Designing an antibody against a Bifidobacteriaceae HMA domain-containing protein

Target sequence: MNTATLKLDTLTCPSCMLKIEAAARNVPGVDQDTVHVSFANSKVTFRFDEDLTDAQTVAHAIEKVGYPVLSTRTAAQR

Starting antibody Fv (H: marks the heavy chain and L: the light, each numbered sequentially): VH: EVQLLESGGGLVRPGGSLRLSCAASEFTLSSYRMVWVRQAPGKGLEWVSAILQSSGYTYYADSVKSRFTISRDNSKNTLYLQMNSLRAEDTAVYYCARASYKRGVPMELWGRGTLVTVSS VL: QSVLTQPPSVSAAPGQKVAVSCSGSSSNIGLLIVSWYQQLPGTAPKLLIYDNKRASSGIPDRFSGSKSGTSATLGITGLQTGDEADYYCGTFDLSLDAEVFGGGTRLTVL

A model of the two together, with the target as the first chain:
Amino acid sequence: MNTATLKLDTLTCPSCMLKIEAAARNVPGVDQDTVHVSFANSKVTFRFDEDLTDAQTVAHAIEKVGYPVLSTRTAAQR
Amino acid sequence: EVQLLESGGGLVRPGGSLRLSCAASEFTLSSYRMVWVRQAPGKGLEWVSAILQSSGYTYYADSVKSRFTISRDNSKNTLYLQMNSLRAEDTAVYYCARASYKRGVPMELWGRGTLVTVSS
Amino acid sequence: QSVLTQPPSVSAAPGQKVAVSCSGSSSNIGLLIVSWYQQLPGTAPKLLIYDNKRASSGIPDRFSGSKSGTSATLGITGLQTGDEADYYCGTFDLSLDAEVFGGGTRLTVL
């Protein structure tokens, strides 16, 4: 599995976190229990199975529910 | 003024093709999610397709997948819908709409629509 | 068969109030923002309500939105004959990976 960090446009409401989490958890291959939204940093982190998905697919899912993703970063996890 | 103007609608036989255009005025089209929505005569609204702002990622309603292609030309500030393998049930007024790039997905600005009739 | 369910029609006299319901599920209204659109006869739809708030200051404050659980409601008070229109709820559905609309509600002011 790999780890991803997505930088979002500035988050302005706490309820945004629940919608972003739901969108990320809905993507097959995301480890749902690792999805974390940092309101203060406007970032999302999660682990994913690189055979099933990638960071960009999760970024698109988050954008579809209304939260622009400014950048993505991935790192291998052992 | 900030507006959207659709064109390219018309009469086409089943199995035919049309390309719809939507010209955007006084805003940069690639800064927004752009959407096609259709409305069959006497019926409700049906979402057709969308293209995400910067990335240009596209997604489609199941009813049009593989037959329709949404695209944009940023140099012309114009959105397109290529419609292939048209069927009678594709007969509708086609609207383009601008969706907000923040906070959910409201379709905040609509064109006036262009009619597509698919008939023998 | 709309993913979001609305009554086909509602009516009331001028000056009265109505509520238009929109019933969905946990994959749409339960998690995500609901919008309401007004379509006057012969015109394109217009955004009225977004996230339970009027979309702009040009929308009269007699229009309101709310949601509870998996249902949303458009409220209209002080009905005027100019409010006769079709009203649609809309949102994104996570299960379908698609934008969805209700079937529409025709408001008649009698």

All structures and outcomes here are computed predictions, not laboratory measurements.

1. What happens when L:leucine 32, in CDR-L1, is mutated to threonine? Result: The mutation is predicted to weaken binding, so the starting design remains the baseline. L:Leu32 rests against target Lys19 and Val65, whereas threonine only grazes them. The shorter, more polar side chain probably covers less of this greasy patch, formed by the valine and the lysine's carbon chain.

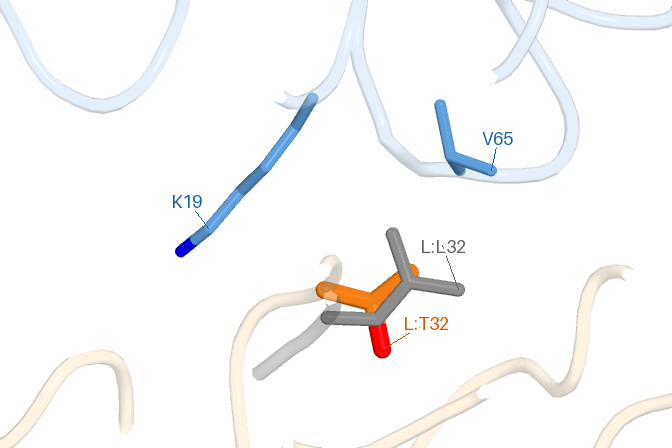
L:Leucine 32 to threonine beside target Lys19 and Val65, with the old side chain in gray, the new one in orange and target residues in blue. Throughout, dashed lines are the polar contacts of just the one model drawn; a bond that most other predictions lack is treated as absent in the text.

2. How does mutating H:serine 55 to aspartate, in CDR-H2, affect binding? Result: This design is predicted to bind far more tightly and becomes the baseline. The serine hardly reaches target His60 and Glu63. Aspartate hydrogen bonds to target Gln56 and His60 and lies against the histidine. Elsewhere, H:Ser54 gains a hydrogen bond to target Glu63, and L:Asp97 settles against target Lys64. These gains apparently outweigh the cost of bringing a negative charge near Glu63.

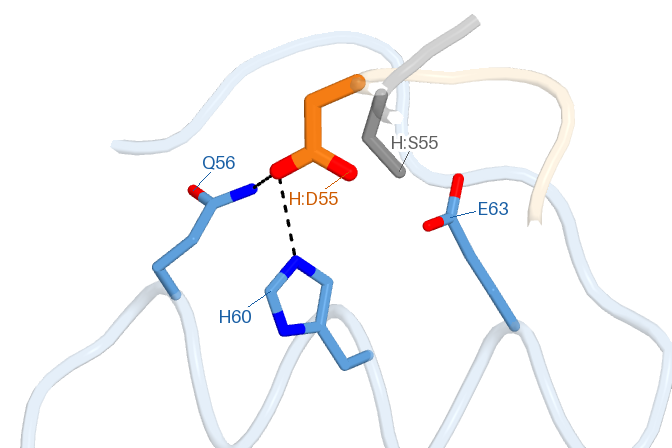
H:Serine 55 to aspartate, with target Gln56, His60 and Glu63.

3. What follows from changing H:tyrosine 57 to phenylalanine, also in CDR-H2? Result: Predicted binding is about the same, and the baseline keeps tyrosine. Either ring lies against target His60 and Lys64, which suggests that the hydroxyl adds little.

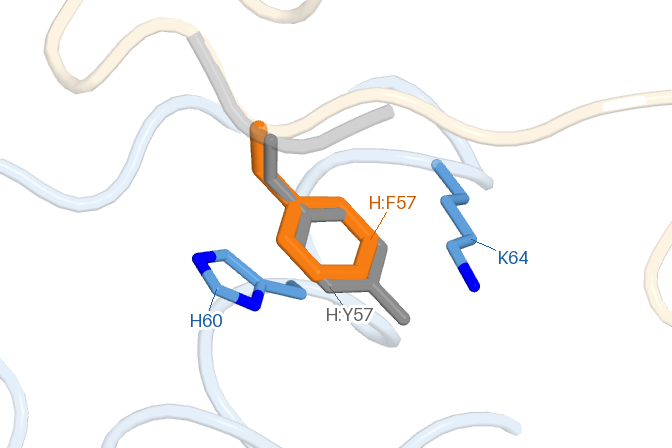
H:Tyrosine 57 to phenylalanine, with target His60 and Lys64.

4. What is the effect of mutating H:leucine 52 to asparagine in the same loop? Result: Binding is predicted to weaken sharply, and the baseline stands. Leucine nestles against target His60 and Glu63. Asparagine trades that packing for a hydrogen bond to Glu63, while H:Ser54 loses its own bond to that residue and H:Tyr57 leaves target Lys64. Nonpolar bulk here seems to support the neighboring contacts in a way that a small amide cannot.

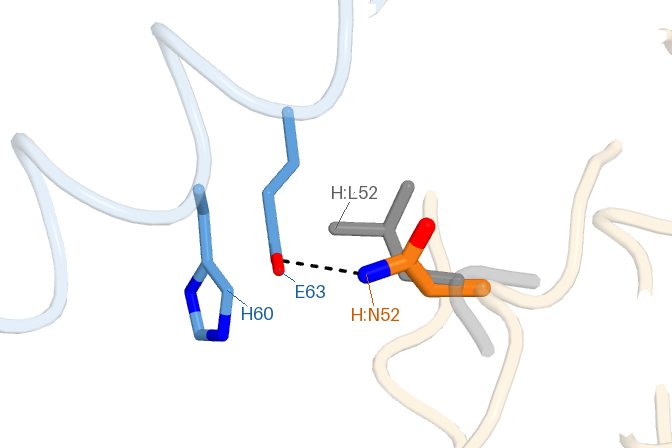
H:Leucine 52 to asparagine, with target His60 and Glu63.

5. How does a design fare with H:arginine 33 to lysine (CDR-H1), H:glycine 104 to histidine (CDR-H3) and L:phenylalanine 92 to aspartate (CDR-L3)? Result: The combination is predicted to diminish binding and is dropped. H:Lys33 preserves the arginine's hydrogen bond to the backbone of target Lys64. Where glycine only brushed target Gly66, H:His104 bonds to that residue's backbone and meets target Tyr67. L:Asp92 still touches target Val65 but gives up the phenylalanine's contact with Lys64. H:Leu52 gains packing against that lysine, and L:Asp97 loses it. Replacing a ring with a charge beside Val65 may be costly, but no single mutation can be blamed.

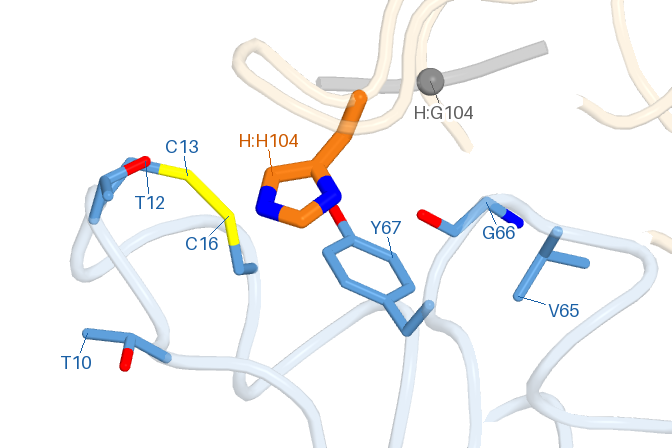
H:Glycine 104 to histidine, with target residues including Thr12, Cys16, Gly66 and Tyr67.

6. What does mutating H:serine 54 to aspartate do in CDR-H2? Result: It is predicted to weaken binding greatly, leaving the baseline as it is. Serine hydrogen bonds to target Glu63, but aspartate finds no lasting contact and the antibody shifts on the target. H:Leu52 and H:Asp55 move away from Glu63, and L:Asp97 no longer lies against target Lys64. The likely cause is that a hydrogen bond donor has become an acid that the glutamate repels.

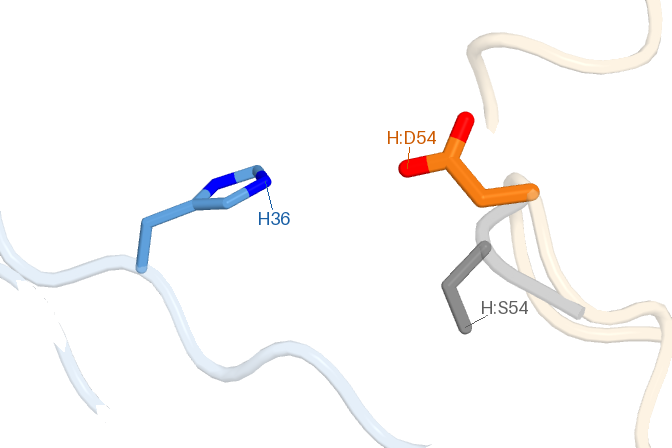
H:Serine 54 to aspartate, with the old binder laid onto the new pose and target His36 drawn.

7. What comes of combining L:leucine 31 to phenylalanine and L:leucine 32 to phenylalanine in CDR-L1 with L:phenylalanine 92 to lysine? Result: This design is predicted to bind much more weakly and is set aside. In the baseline, L:Leu31 touches target Ala22, L:Leu32 touches target Lys19 and Val65, and L:Phe92 covers target Lys64 and Val65. The mutant has no reliable placement, so its contacts cannot be read. Crowding by the new rings and repulsion between L:Lys92 and target Lys64 are both possible.

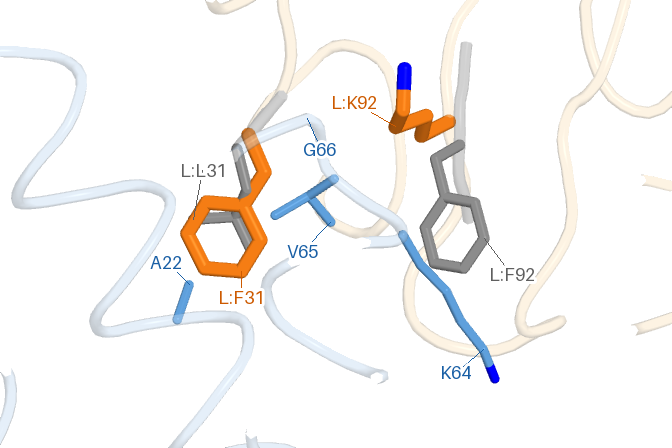
L:Phenylalanine 92 to lysine and L:leucine 31 to phenylalanine, with target Ala22, Lys64, Val65 and Gly66.

8. How does binding respond to H:tyrosine 57 to asparagine? Result: The prediction is weaker binding, so tyrosine stays. Asparagine keeps the contact with target His60 but not with Lys64, and H:Leu52 slips off target Glu63. A new salt bridge from H:Lys102 to target Asp9 does not make up the difference. Since phenylalanine is tolerated, the ring's broad surface is probably what matters.

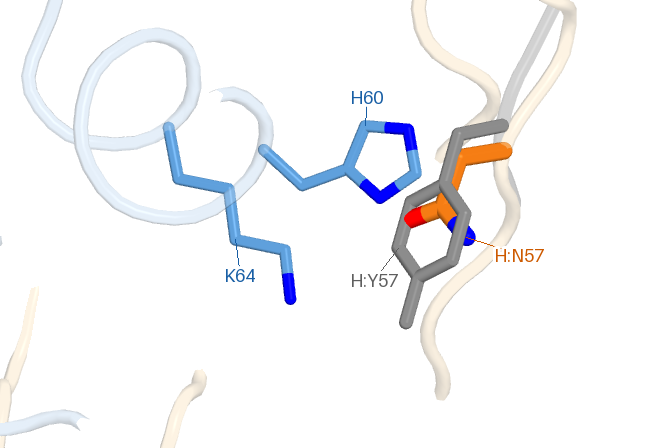
H:Tyrosine 57 to asparagine, with target His60 and Lys64.

9. What happens with L:isoleucine 33 to alanine, in CDR-L1? Result: The mutation is predicted to boost binding and joins H:Asp55 in a new baseline. Alanine touches target Lys19, as isoleucine did. Salt bridges now form from L:Asp51, in CDR-L2, to that lysine and from H:Lys102 to target Asp9. Trimming the branched side chain may give Lys19 room to reach its acidic partner.

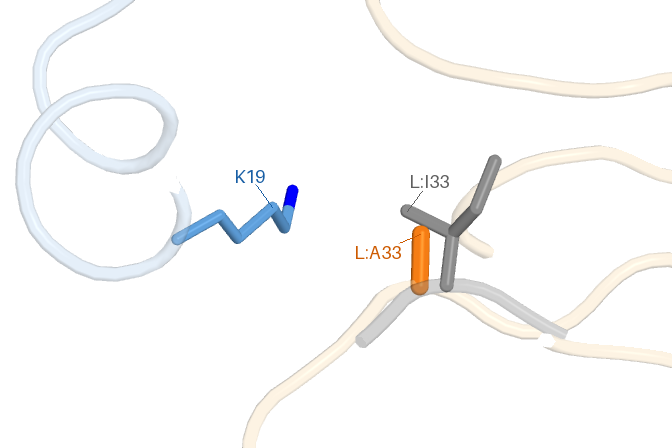
L:Isoleucine 33 to alanine, with target Lys19.

10. What is the joint effect of H:tyrosine 101 to arginine in CDR-H3, and L:phenylalanine 92 to glutamate and L:leucine 94 to threonine in CDR-L3? Result: Together they are predicted to diminish binding severely, and none is kept. In the baseline, H:Tyr101 only skims target Asp9 and Pro68, while L:Phe92 covers target Lys64 and Val65. L:Leu94 lies along target Ala22, Ala23 and Asn26, and its backbone bonds to the asparagine. The mutant's position is too uncertain to assign contacts. Losing nonpolar surface in CDR-L3 is a plausible cause, though the effects cannot be separated.

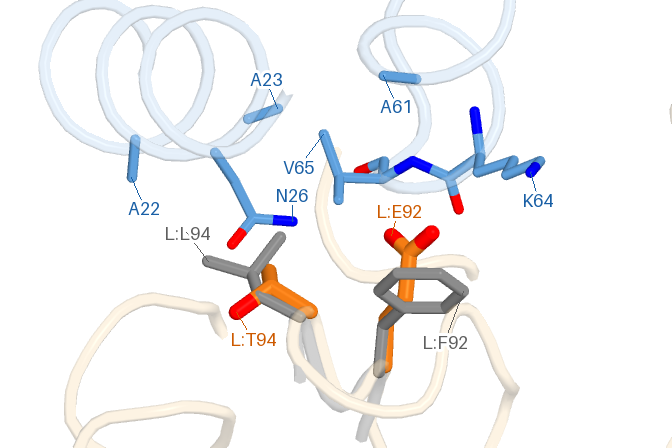
L:Leucine 94 to threonine and L:phenylalanine 92 to glutamate, laid onto the earlier design's pose, with target residues including Ala22, Asn26, Lys64 and Val65.

11. What does L:aspartate 97 to arginine do in CDR-L3? Result: Far weaker binding is predicted, and the baseline holds. The aspartate forms a salt bridge with target Lys64, whereas the arginine design yields no dependable binding arrangement. Reversing the charge presumably turns that attraction into repulsion.

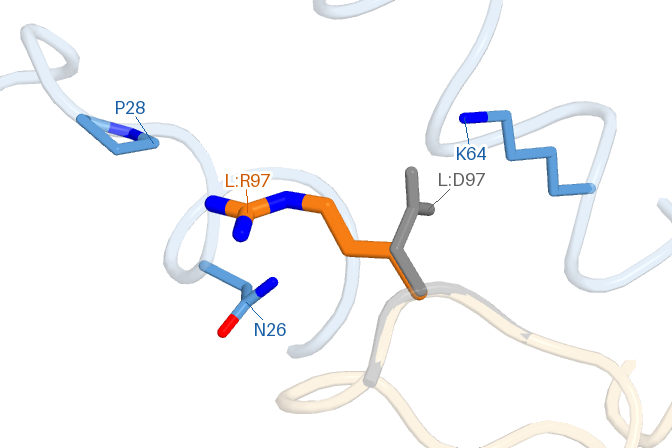
L:Aspartate 97 to arginine, laid onto the earlier design's pose, with target Asn26, Pro28 and Lys64.

12. How does the design fare with L:leucine 32 to glycine? Result: It is predicted to bind more weakly, so leucine stays. Glycine loses the leucine's contact with target Val65 and scarcely meets target Lys19, whose salt bridge to L:Asp51 also disappears. Taken with the threonine design, this suggests that a sizable nonpolar side chain is needed to span Lys19 and Val65.

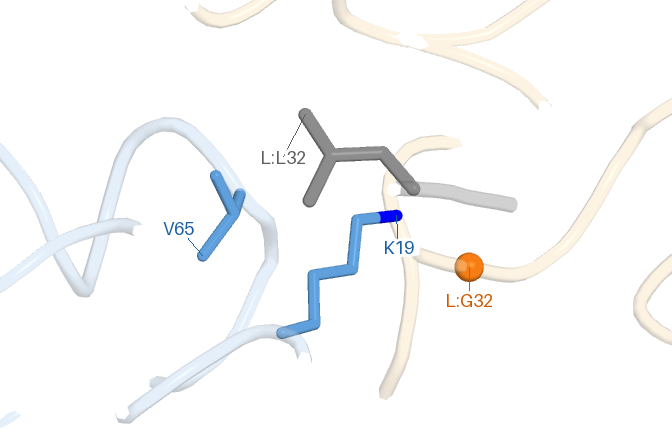
L:Leucine 32 to glycine, with target Lys19 and Val65.

13. What follows when H:tyrosine 57 to phenylalanine is combined with H:glycine 104 to asparagine and H:methionine 107 to arginine, both in CDR-H3? Result: The set is predicted to strengthen binding, and all three enter the baseline. H:Phe57 keeps the tyrosine's contacts with target His60 and Lys64. H:Gly104 had a backbone hydrogen bond with target Gly66. Asparagine instead bonds to the side chain and backbone of target Thr12 and fits against target Cys16 and Tyr67. H:Arg107, like the methionine, has no persistent target contact. Nearby, the backbone of H:Arg103 bonds to target Asp9 and Thr12, and H:Tyr101 meets Gly66. H:Lys102 loses its salt bridge to Asp9, and L:Leu94 leaves target Ala23. An amide, able to both donate and accept hydrogen bonds, should suit this polar loop, but the asparagine's share of the gain is not isolated.

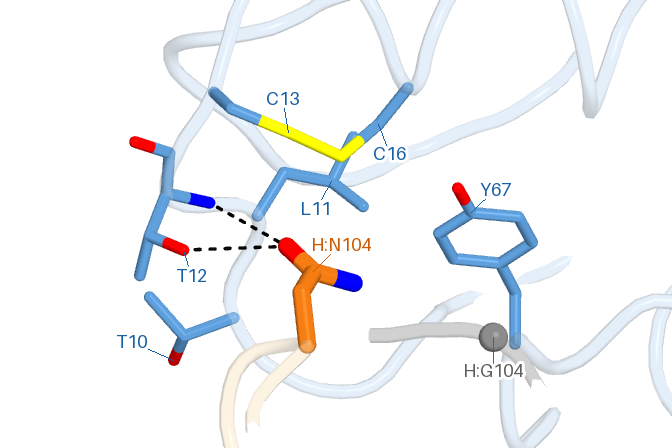
H:Glycine 104 to asparagine, with the old binder laid onto the new pose and target residues including Thr12, Cys16 and Tyr67.

14. What happens when H:phenylalanine 57 is changed to tyrosine in this baseline? Result: Predicted binding barely moves, and phenylalanine is retained. Both rings again lie against target His60 and Lys64. The gain in design 13 therefore appears to come from one or both CDR-H3 mutations.

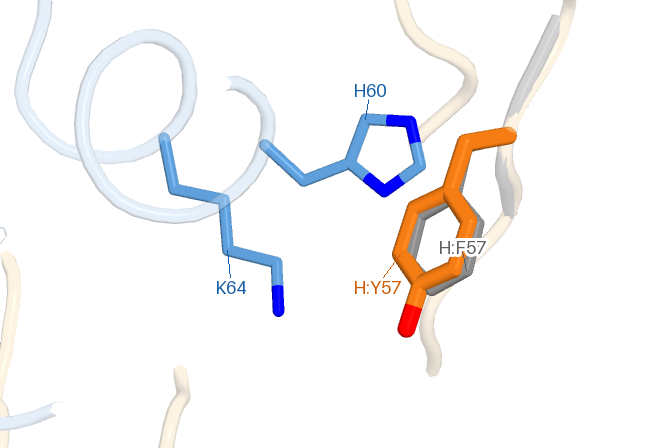
H:Phenylalanine 57 to tyrosine, with target His60 and Lys64.

15. What is the effect of H:leucine 52 to phenylalanine? Result: The design is predicted to bind about as tightly as the baseline, which keeps leucine. The ring preserves contact with target His60 and Glu63 and extends to Lys64. H:Gln53 takes over from H:Ser54 in bonding to Glu63, and H:Tyr101 reaches target Pro68. However, H:Asp55 no longer lies against His60, nor H:Phe57 against Lys64. The larger nonpolar group seems to redistribute contacts without a net gain.

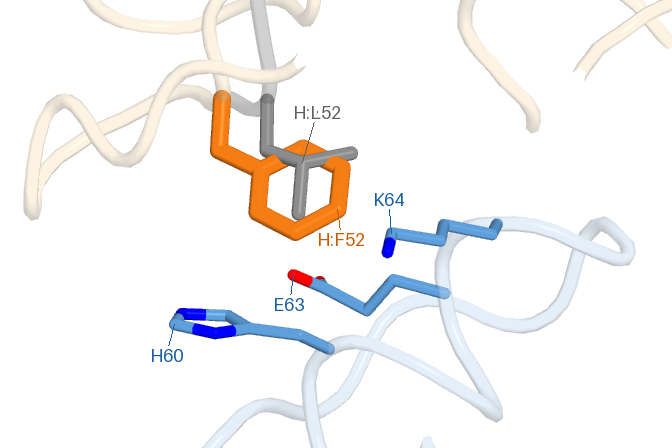
H:Leucine 52 to phenylalanine, with target His60, Glu63 and Lys64.

16. How does L:phenylalanine 92 to leucine affect binding? Result: This mutation is predicted to diminish binding and is not carried forward. Leucine touches the same target residues, Lys64 and Val65, although H:Asn104 loses its bond to the backbone of target Thr12. The local contacts do not explain the loss. The flat ring may simply fill the space better.

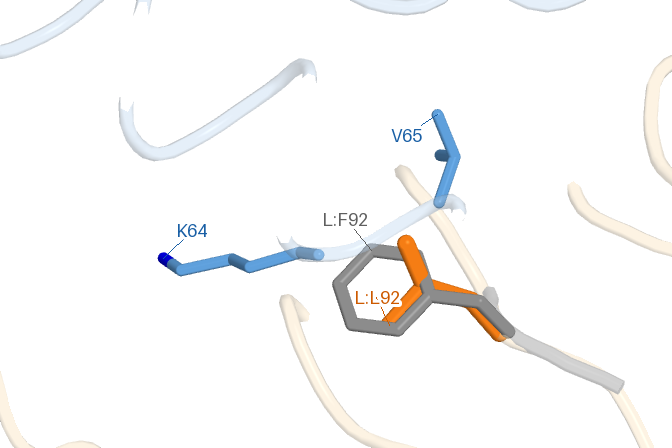
L:Phenylalanine 92 to leucine, with target Lys64 and Val65.

17. What comes of H:tyrosine 101 to leucine? Result: No clear change in binding is predicted, so the baseline stands. Leucine keeps the tyrosine's contact with target Gly66 and adds Tyr67, while H:Asn104 nestles against target Thr12. This position evidently does not need an aromatic ring.

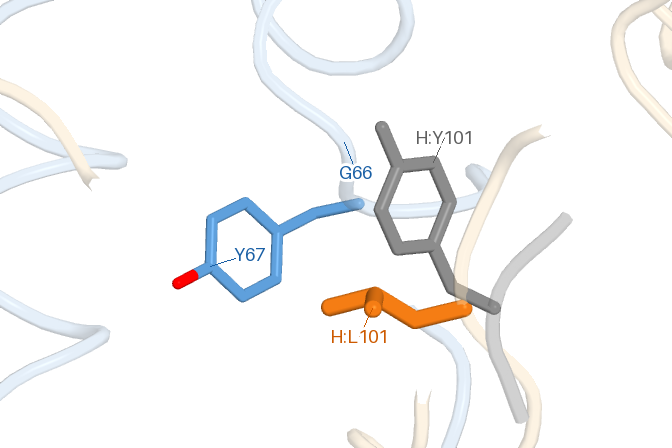
H:Tyrosine 101 to leucine, with target Gly66 and Tyr67.

18. What does L:leucine 31 to alanine do? Result: Predicted binding stays roughly level, and leucine is kept. Leucine rests on target Ala22, whereas alanine only brushes Ala22 and Lys19. The backbone of H:Arg103 also loses its bond to target Asp9. Neither contact appears essential, and L:Leu31 seems to matter less than its neighbor L:Leu32.

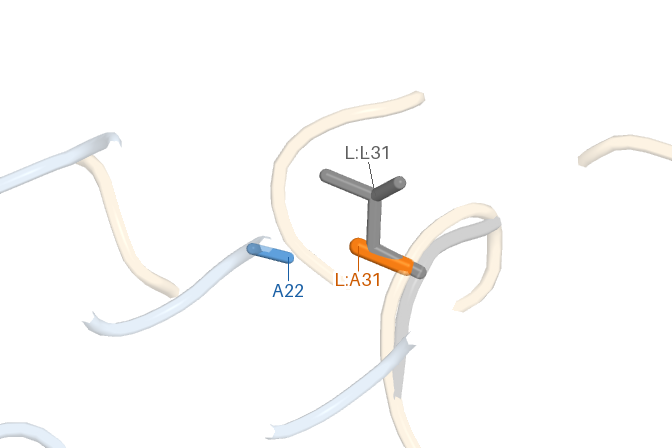
L:Leucine 31 to alanine, with target Ala22.

The best design overall is design 13, which carries H:Asp55, H:Phe57, H:Asn104, H:Arg107 and L:Ala33. It is predicted to bind far more tightly than the starting antibody, and its interface is modelled with confidence.

Final sequence: VH: EVQLLESGGGLVRPGGSLRLSCAASEFTLSSYRMVWVRQAPGKGLEWVSAILQSDGFTYYADSVKSRFTISRDNSKNTLYLQMNSLRAEDTAVYYCARASYKRNVPRELWGRGTLVTVSS VL: QSVLTQPPSVSAAPGQKVAVSCSGSSSNIGLLAVSWYQQLPGTAPKLLIYDNKRASSGIPDRFSGSKSGTSATLGITGLQTGDEADYYCGTFDLSLDAEVFGGGTRLTVL

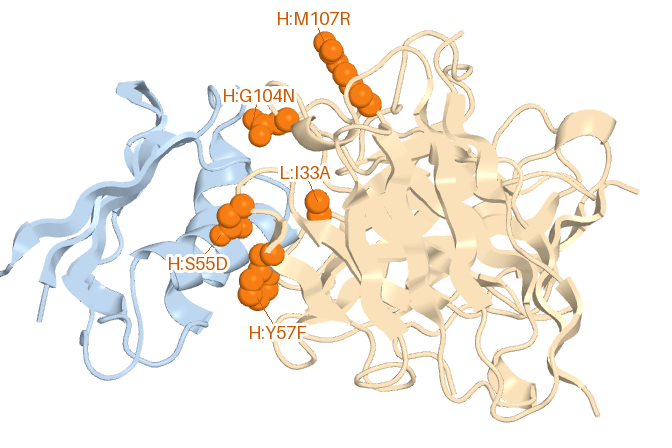
The whole final complex, with the target in pale blue, the binder in pale orange and side chains that differ from the start as orange spheres.

What does this target want from a binder? Along the target helix from Gln56 to Val65, the predictions favor nonpolar packing edged by well-matched polar groups. That means leucine or phenylalanine at H:52, an aromatic ring at H:57 and phenylalanine at L:92, with H:Tyr59 also lying against target Lys64. Around these, H:Asp55 bonds to target Gln56 and His60, H:Ser54 donates a hydrogen bond to target Glu63, and L:Asp97 pairs with Lys64.

At target Lys19, the predictions favor leucine at L:32 and a small residue at L:33, alongside the acidic L:Asp51. L:Leu94 covers target Ala22 and Asn26 further along that helix. At the loop around target Thr12, they favor a CDR-H3 carrying H:Asn104 and H:Arg107, a pair tested only together, in which the asparagine makes the direct contacts. There is more freedom at H:101, which accepts leucine, and L:31, which accepts alanine.

The predictions argue against an acid at H:54, a positive charge at L:97, small polar residues at H:52 and H:57, and shrinking L:Leu32 or L:Phe92. Every design with a charge at L:92 is also predicted to bind more weakly, though each carries other mutations as well.